A binder for this site had to handle two kinds of chemistry at once: a helical surface where acidic and basic side chains surround a tryptophan, and a short, mostly nonpolar loop beside it. The target was methylated-DNA--protein-cysteine methyltransferase from an unclassified Sphingomonas, possibly a single domain of it, and the binder was a nanobody. Every structure and outcome here came from a prediction model, so each is an informed guess rather than a measurement.

Target sequence: MQPLPLSEHRLSTPIGEVVLLTDATGTLRALDFADYDARMRRLLDRHYGVAGWSIAPAAATGAAVDAVTAYFAGDLTAIDSLPTVTGGTTFQRAVWAALRRVTAGDTVSYGDIAAMIDRPSAVRAVGMANGANPVAIVVPCHRIIGRSGALTGYAGGVERKRWLLAHERRDGLFGG

Starting nanobody: EVQLVESGGGLVQAGGSLRLSCVASGIISISSLMAWYRQPPGNERDWVATIFRDGTYYADSVKGRFTVSRDNAKNTLYLQMNSLEPEDTATYYCWDAKREIWGQGTLVTVSS

In silico complex, binder last:
């Protein structure tokens, strides 16, 4: 069995460099910030096996790069239909699919996601699945906030979560 | 109450330099992620530069000409703008990620 060959695309964004991993068909398999490389590699090992994947550098081109570039440029819906393929359990994939139904500018609680997947008592497990998200931004785990409006943790850092939420509001007004 | 106050804008000839400052009032330290944006007349706001922890990041249009930096002792974010061009004319705003607030802006006009 040959390892899953992944092309590595690096994209400069207003909140740091992001790394996208695409497969041979150009489908997005992973996205994370470049300073979280260890986390990305652990998730690849978990989903595909320690010897089950390989990475080669590629030019920052293709549908996934274009969609993420457009998102950061203000086209907030550019990533909504972007195909992704992930590993993970059936439960994890259900959580990530539910997250993708949360529109830019909206937020939900972990309880809301649990209800959306017909597992209303599984709130803690939803939080764990949210933390295991292999495709940051495109699977919008940053759109989950606490019931009181409090920010919960984010793998890329709370500052990045705040930026993404502010970016998605797109009202043109300045806050105080 | 925490506010961000930009200063240092003005009229400058093409090829010139300006240094913008963004001071956070209220003694709270500035965020580990701070950014500069600009809004050209009649246009939408564009990202200019970000400082996050030890990294600095720049829009392609300003790379090599602008430098973002901070002085944590003074709760101040800076933008050094060199080799200014008329296309750099805009109101410049700073943004603090922790507080999710913008400053009021400082106008930079670059004449030919």
């Amino acid at each position: 069995m040959q390892p899953l060959p992944l092309s590595e695309h690096r994209l400069s964004t207003p909140i740091g460099e992001v790394v996208l991993l695409t497969d041979a068909t150009g489908t997005l398999r992973a996205l994370d910030f470049a300073d979280y490389d260890a986390r990305m590699r652990r998730l690849l090992d978990r989903h595909y096996g320690v010897a089950g994947w390989s990475i080669a550098p590629a030019a920052a081109t293709g549908a996934a790069v274009d969609a993420v570039t457009a998102y950061f440029a203000g086209d907030l819906t550019a990533i909504d239909s972007l195909p992704t393929v992930t590993g993970g359990t059936t439960f994890q994939r259900a959580v990530w699919a539910a997250l993708r139904r949360v529109t830019a500018g909206d937020t939900v609680s972990y309880g809301d996601i649990a209800a959306m997947i017909d597992r209303p008592s599984a709130v803690r497990a939803v939080g764990m699945a949210n933390g295991a998200n292999p495709v940051a931004i495109v699977v919008p785990c940053h759109r989950i906030i606490g019931r009181s409006g409090a920010l919960t943790g984010y793998a890329g850092g709370v500052e990045r979560k705040r930026w993404l939420l502010a970016h998605e509001r797109r009202d043109g007004l300045f806050g105080g | 109450e925490v506010q961000l106050v930009e200063s240092g804008g003005g009229l400058v000839q093409a090829g010139g330099s300006l240094r913008l400052s963004c001071v956070a009032s209220g003694i709270i330290s500035i965020s580990s992620l701070m950014a500069w944006y600009r809004q050209p007349p009649g246009n939408e706001r564009d990202w200019v530069a970000t400082i996050f922890r030890d990294g600095t990041y720049y829009a392609d249009s300003v790379k090599g000409r602008f430098t973002v930096s901070r002085d944590n002792a003074k709760n101040t974010l800076y933008l050094q703008m060199n080799s200014l061009e008329p296309e750099d004319t805009a109101t410049y705003y700073c943004w603090d990620a922790k507080r999710e607030i913008w400053g009021q802006g400082t106008l930079v006009t670059v004449s030919s």

Numbering runs sequentially along each chain and follows no antibody scheme. The target's helical surface included E159, R160, R162, W163 and A166, followed by loop residues R169, L173 and F174. The short loop ran from T13 to G16, between strand residues S12 and E17. Each trial mutated the best nanobody so far, called the reference.

Trial 1 made S32R in CDR1, where the serine hydrogen-bonded to the target's E159. The variant's predicted grip was much tighter than before, and it became the reference. R32 lay against E159 and formed a salt bridge with it, while the binder's Y37 gained contact with target L173 and its W47 with target S12. Giving an acidic side chain a long, positively charged partner probably accounted for the gain.

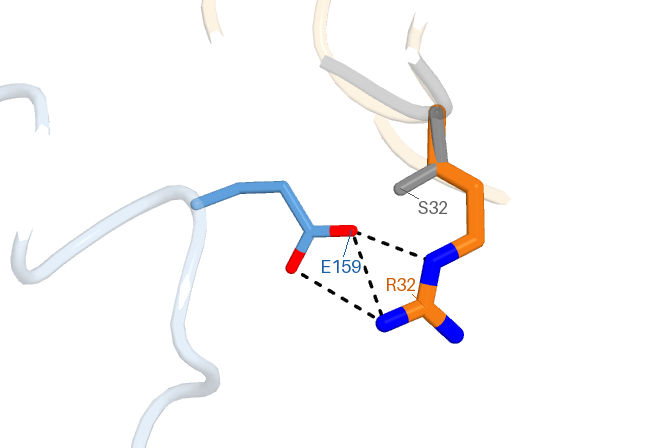
S32R beside target E159, with the old side chain in gray, the new one in orange and the target in blue. Only one of the repeated predictions is pictured each time, with dashes for its possible hydrogen bonds; some don't hold up in repeat predictions, and the text doesn't count them.

Trial 2 combined L33Y in CDR1 with A97Q in CDR3. The leucine rested on target I15 and E159, and the alanine on E159. After these mutations, the binder was predicted to bind far more loosely. The model could not place it reliably. Both side chains had grown and may have crowded the area around E159, but neither could be blamed alone.

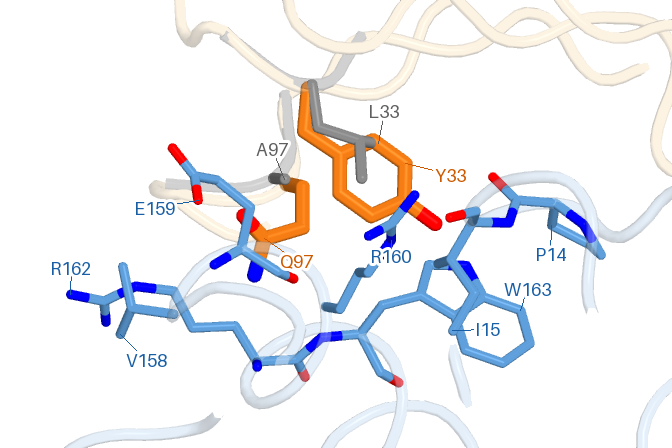
L33Y and A97Q, overlaid on the earlier pose, near target I15, E159, R160 and W163.

Trial 3 made K98S in CDR3, where the lysine only grazed target R162. The computed effect on binding was about neutral, and the reference was kept. S98 hydrogen-bonded to R162 through its backbone, which requires no particular side chain, so the lysine had probably contributed little.

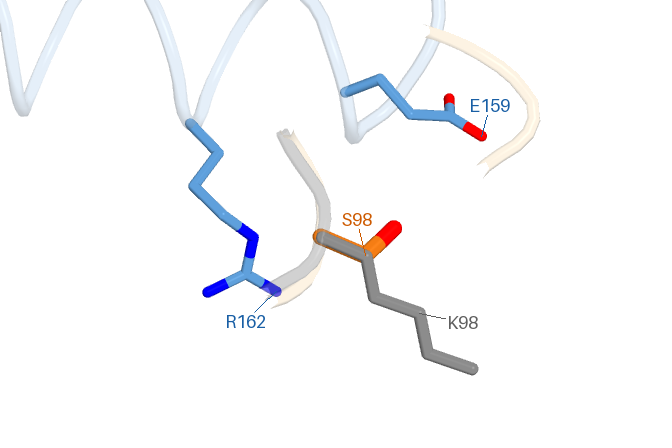
K98S near target E159 and R162.

Trial 4 paired F52L in CDR2 with K98A. The phenylalanine lay against target E159 and R160, and the lysine skimmed R162. Placed in the reference, the pair shifted predicted binding unfavorably. Both new residues kept their predecessors' contacts. The binder's R53 gained a salt bridge to E159 but also approached the like-charged R160, and its L33 reached W163. Meanwhile, binder L33, W47 and T50 lost their packing with target I15, S12 and P14, respectively. That loosening along the short loop may have outweighed the gains.

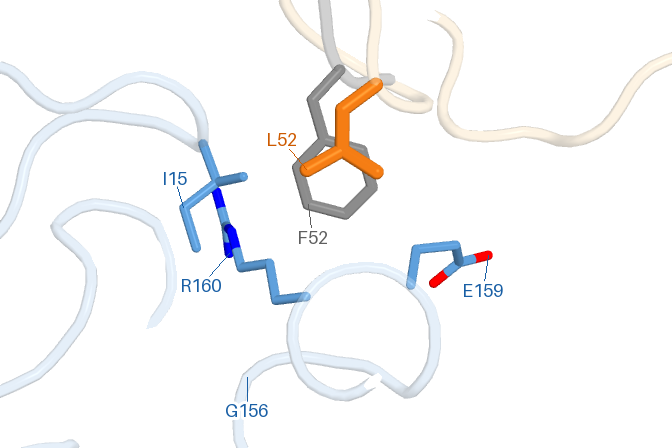
F52L among target I15, E159 and R160.

Trial 5 made S31A in CDR1, at a serine that brushed target E159. With the alanine in place, the binder appeared to match the reference in the model, and the mutation was not kept. A31 had no consistent target contact, suggesting that the hydroxyl had mattered little.

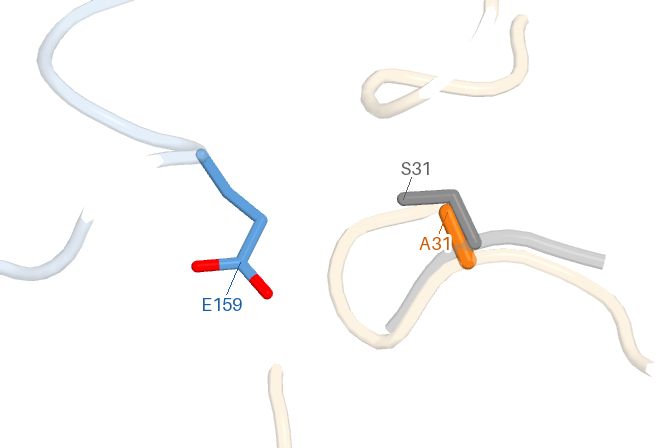
S31A near target E159.

Trial 6 combined L33G with R53K in CDR2. The leucine sat on target I15 and E159, while the arginine lightly touched D35, Y36 and G157. The variant's predicted grip was far looser than before, and no dependable pose emerged. Glycine removed a nonpolar side chain spanning loop and helix, a plausible cause, although the lysine's share was unknown.

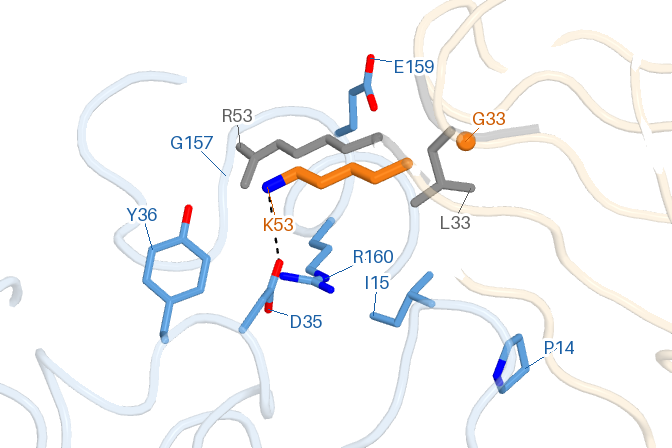
L33G and R53K with target I15, D35, Y36, G157 and E159.

Trial 7 made Y58V in CDR2, where the tyrosine had only slight contact with target S12. After Y58V, the binder was expected to bind more loosely. V58 made no lasting contact. The binder's W95 gained packing with target A166, but its L33, W47 and T50 lost theirs with I15, S12 and P14. The tyrosine may have supported the neighbors that held the short loop.

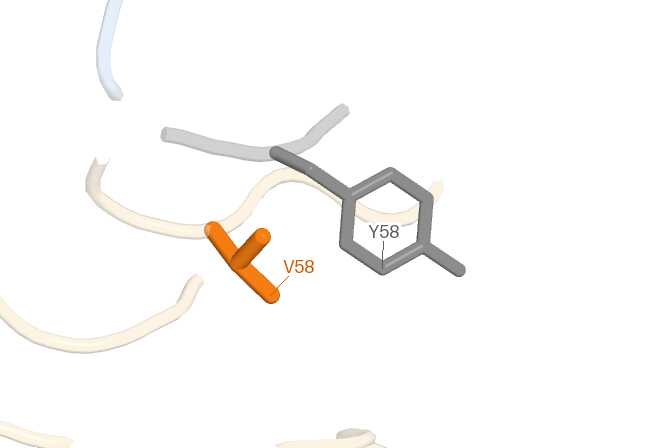
Y58V, with no target residue close enough to be drawn.

Trial 8 combined L33K and F52N, replacing the leucine against target I15 and E159 and the phenylalanine against E159 and R160. The computed effect on binding was a large reduction, and the model found no convincing placement. A lysine might have paired with E159, but turning both nonpolar side chains polar probably cost too much packing.

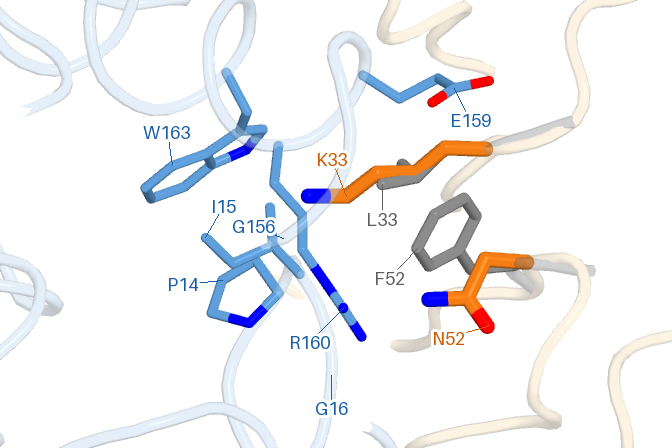
L33K and F52N, overlaid on the earlier pose, near target I15, E159 and R160.

Trial 9 changed that same phenylalanine, the neighbor of target E159 and R160, through F52V alone. In the reference, this mutation left predicted binding about where it was, and it was not carried forward. V52 only grazed target I15, G16, D35 and R160. The binder's K98 gained a backbone hydrogen bond to R162, but its R32 neared the like-charged R160, W95 left L173, and E100 lost its salt bridge to R169. An aromatic ring was apparently dispensable at position 52.

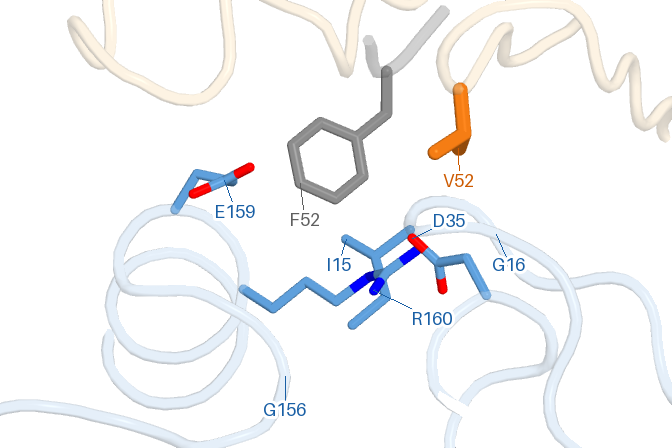
F52V near target I15, G16, D35 and R160.

Trial 10 combined F52W with Y58D, replacing the ring against target E159 and R160 and the tyrosine that skimmed S12. With both in place, the binder appeared to underperform the reference in the model. The pose shifted, neither new residue kept steady contact, and binder Y37 and W47 lost their hold on target L173 and S12. The tryptophan may have been too bulky, though losing Y58 had already been unfavorable by itself.

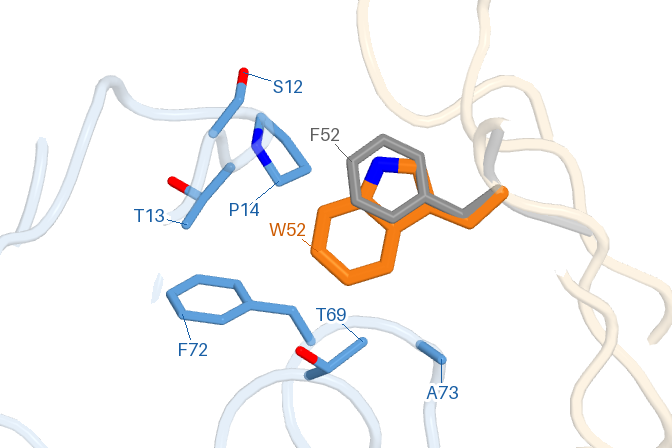
F52W, with the old binder overlaid on the new pose, shown with target S12, T13, P14 and F72.

Trial 11 paired S31F with Y57G in CDR2. The serine lightly touched target E159, and the tyrosine lay across G16 and E17. The variant's modelled grip was far looser than before, with no trustworthy pose. Target G16 has no side chain and offers bare backbone for a flat ring to cover. Losing that cover was a likely cause, though the new phenylalanine may have contributed.

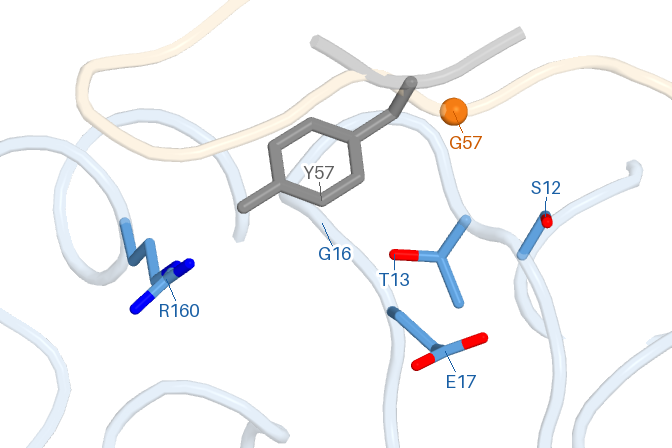
Y57G near target G16 and E17.

Trial 12 combined L33I with E100Y in CDR3. The leucine contacted target I15 and E159, and the glutamate formed a salt bridge with R169. After these mutations, the binder was predicted to bind far more loosely and could not be docked with confidence. Tyrosine removed the charge that complemented R169, while isoleucine moved a branch closer to the backbone. Either could have been responsible.

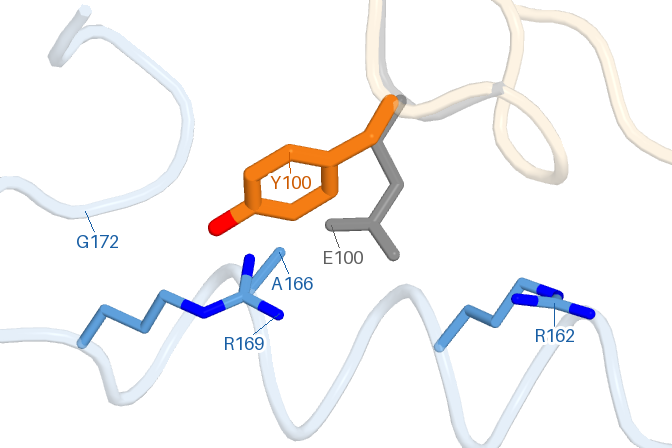
E100Y, overlaid on the earlier pose, near target R162, A166 and R169.

Trial 13 made Y57I alone, at the tyrosine covering target G16 and E17. The predicted effect on binding was a large reduction, and the pose became uncertain. Nonpolar character was apparently not enough, perhaps because a branched side chain cannot lie along the backbone as a ring does.

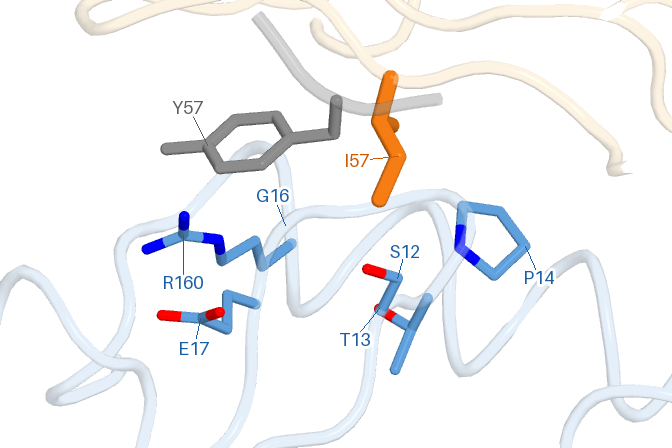
Y57I near target P14, G16 and E17.

Trial 14 combined T50W and R53Y in CDR2. The threonine rested on target P14 and hydrogen-bonded to its backbone, while the arginine grazed D35, Y36 and G157. Placed in the reference, the pair shifted computed binding very unfavorably and left no reliable pose. Tryptophan lacked the hydroxyl and probably overfilled the space beside P14, but its effect was not separated from that of R53Y.

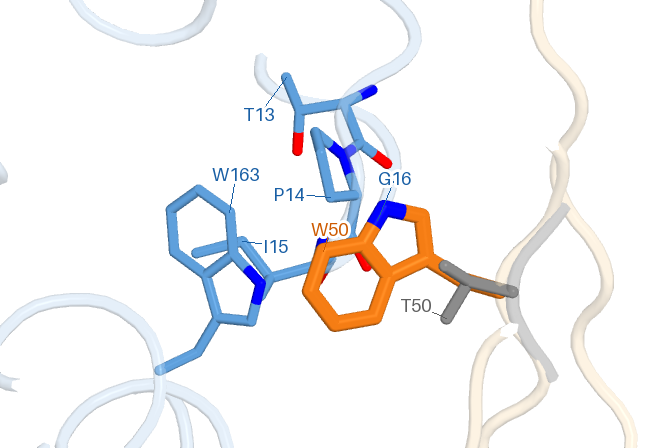
T50W, overlaid on the earlier pose, near target P14, I15 and W163.

Trial 15 made Y57N, again replacing the ring over target G16 and E17. With the asparagine in place, the binder appeared to fall far short of the reference in the model, which could not settle on a pose. A small polar amide served no better than isoleucine, suggesting that the tyrosine's broad, flat surface was what mattered.

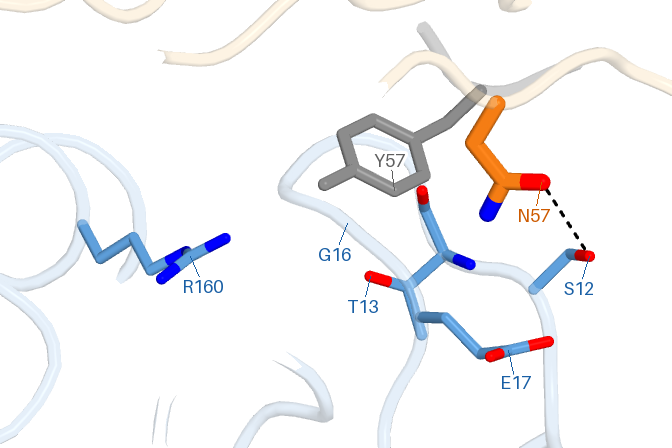
Y57N near target T13, G16 and E17.

Trial 16 combined F52L with A97N. The phenylalanine lay against target E159 and R160, and the alanine against E159. The variant's predicted grip was much tighter than before, and it became the reference. L52 kept the old contacts, while N97 hydrogen-bonded to the backbone of E159 and nestled against W163. As in trial 4, binder R53 formed a salt bridge to E159 and came close to R160. Contacts were lost between binder L33, Y37 and Y57 and target I15, L173 and E17, respectively. Since F52L had fared poorly alongside K98A, the asparagine's new hydrogen bond and packing were the likelier source of the gain, although A97N was never tested alone.

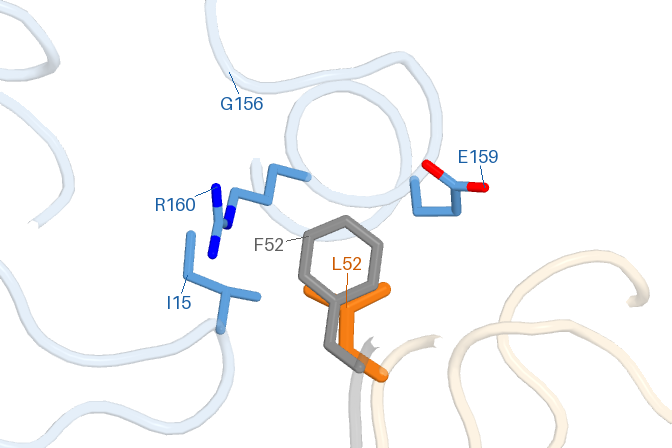
F52L with target I15, G156, E159 and R160.

Trial 17 combined T50S and G55K in CDR2. The threonine touched target P14 and hydrogen-bonded to its backbone, and the glycine had no regular target contact. After these mutations, the binder was predicted to bind more tightly, and both were kept. S50 preserved the threonine's interactions, and K55 made no steady contact. Binder L33 left E159, and R53 was no longer close to R160. Relief of that repulsion may have helped, but the contacts did not show which mutation was responsible.

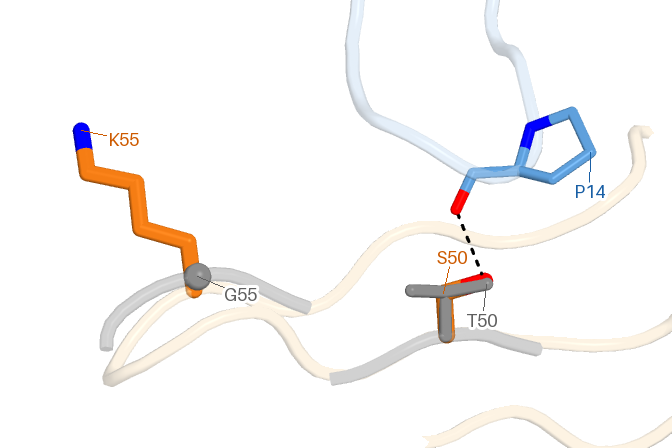
T50S and G55K, shown with target P14.

The best design overall carried S32R, T50S, F52L, G55K and A97N. It was predicted to bind far better than the starting nanobody, with a confidently modelled interface.

Final nanobody: EVQLVESGGGLVQAGGSLRLSCVASGIISISRLMAWYRQPPGNERDWVASILRDKTYYADSVKGRFTVSRDNAKNTLYLQMNSLEPEDTATYYCWDNKREIWGQGTLVTVSS

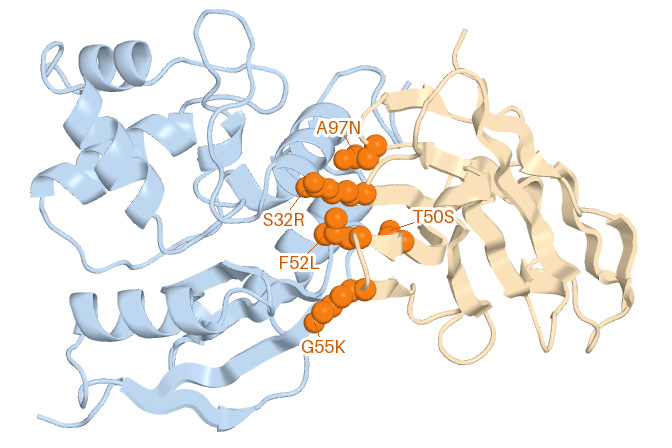
The final complex, with the target in pale blue, the binder in pale orange and the side chains that differ from the start as orange spheres.

The predictions favored a binder that surrounded target E159 while holding the short loop. At E159, that meant salt bridges from binder R32 and R53, packing from a moderately sized nonpolar residue such as L52, and a hydrogen bond from N97 to the backbone. Target W163 was met by binder L33 and N97 and by a hydrogen bond from Y37. Further along, the binder's W95 covered A166 and, with W102, L173, while its acidic E100 paired with R169. On the short loop, the predictions favored a small hydroxyl-bearing residue at binder position 50 for P14, W47 along S12 to P14, and tyrosine at 57 over G16, with Y58 retained beside it.

The clearest things to avoid were replacing Y57 or Y58, since single mutations at each lowered predicted binding. Every variant that changed L33, removed the charge of E100 or put tryptophan at 50 or 52 also fared worse, though always alongside a second mutation. Positive charge appeared most useful when it reached target E159 and stayed clear of the neighboring R160.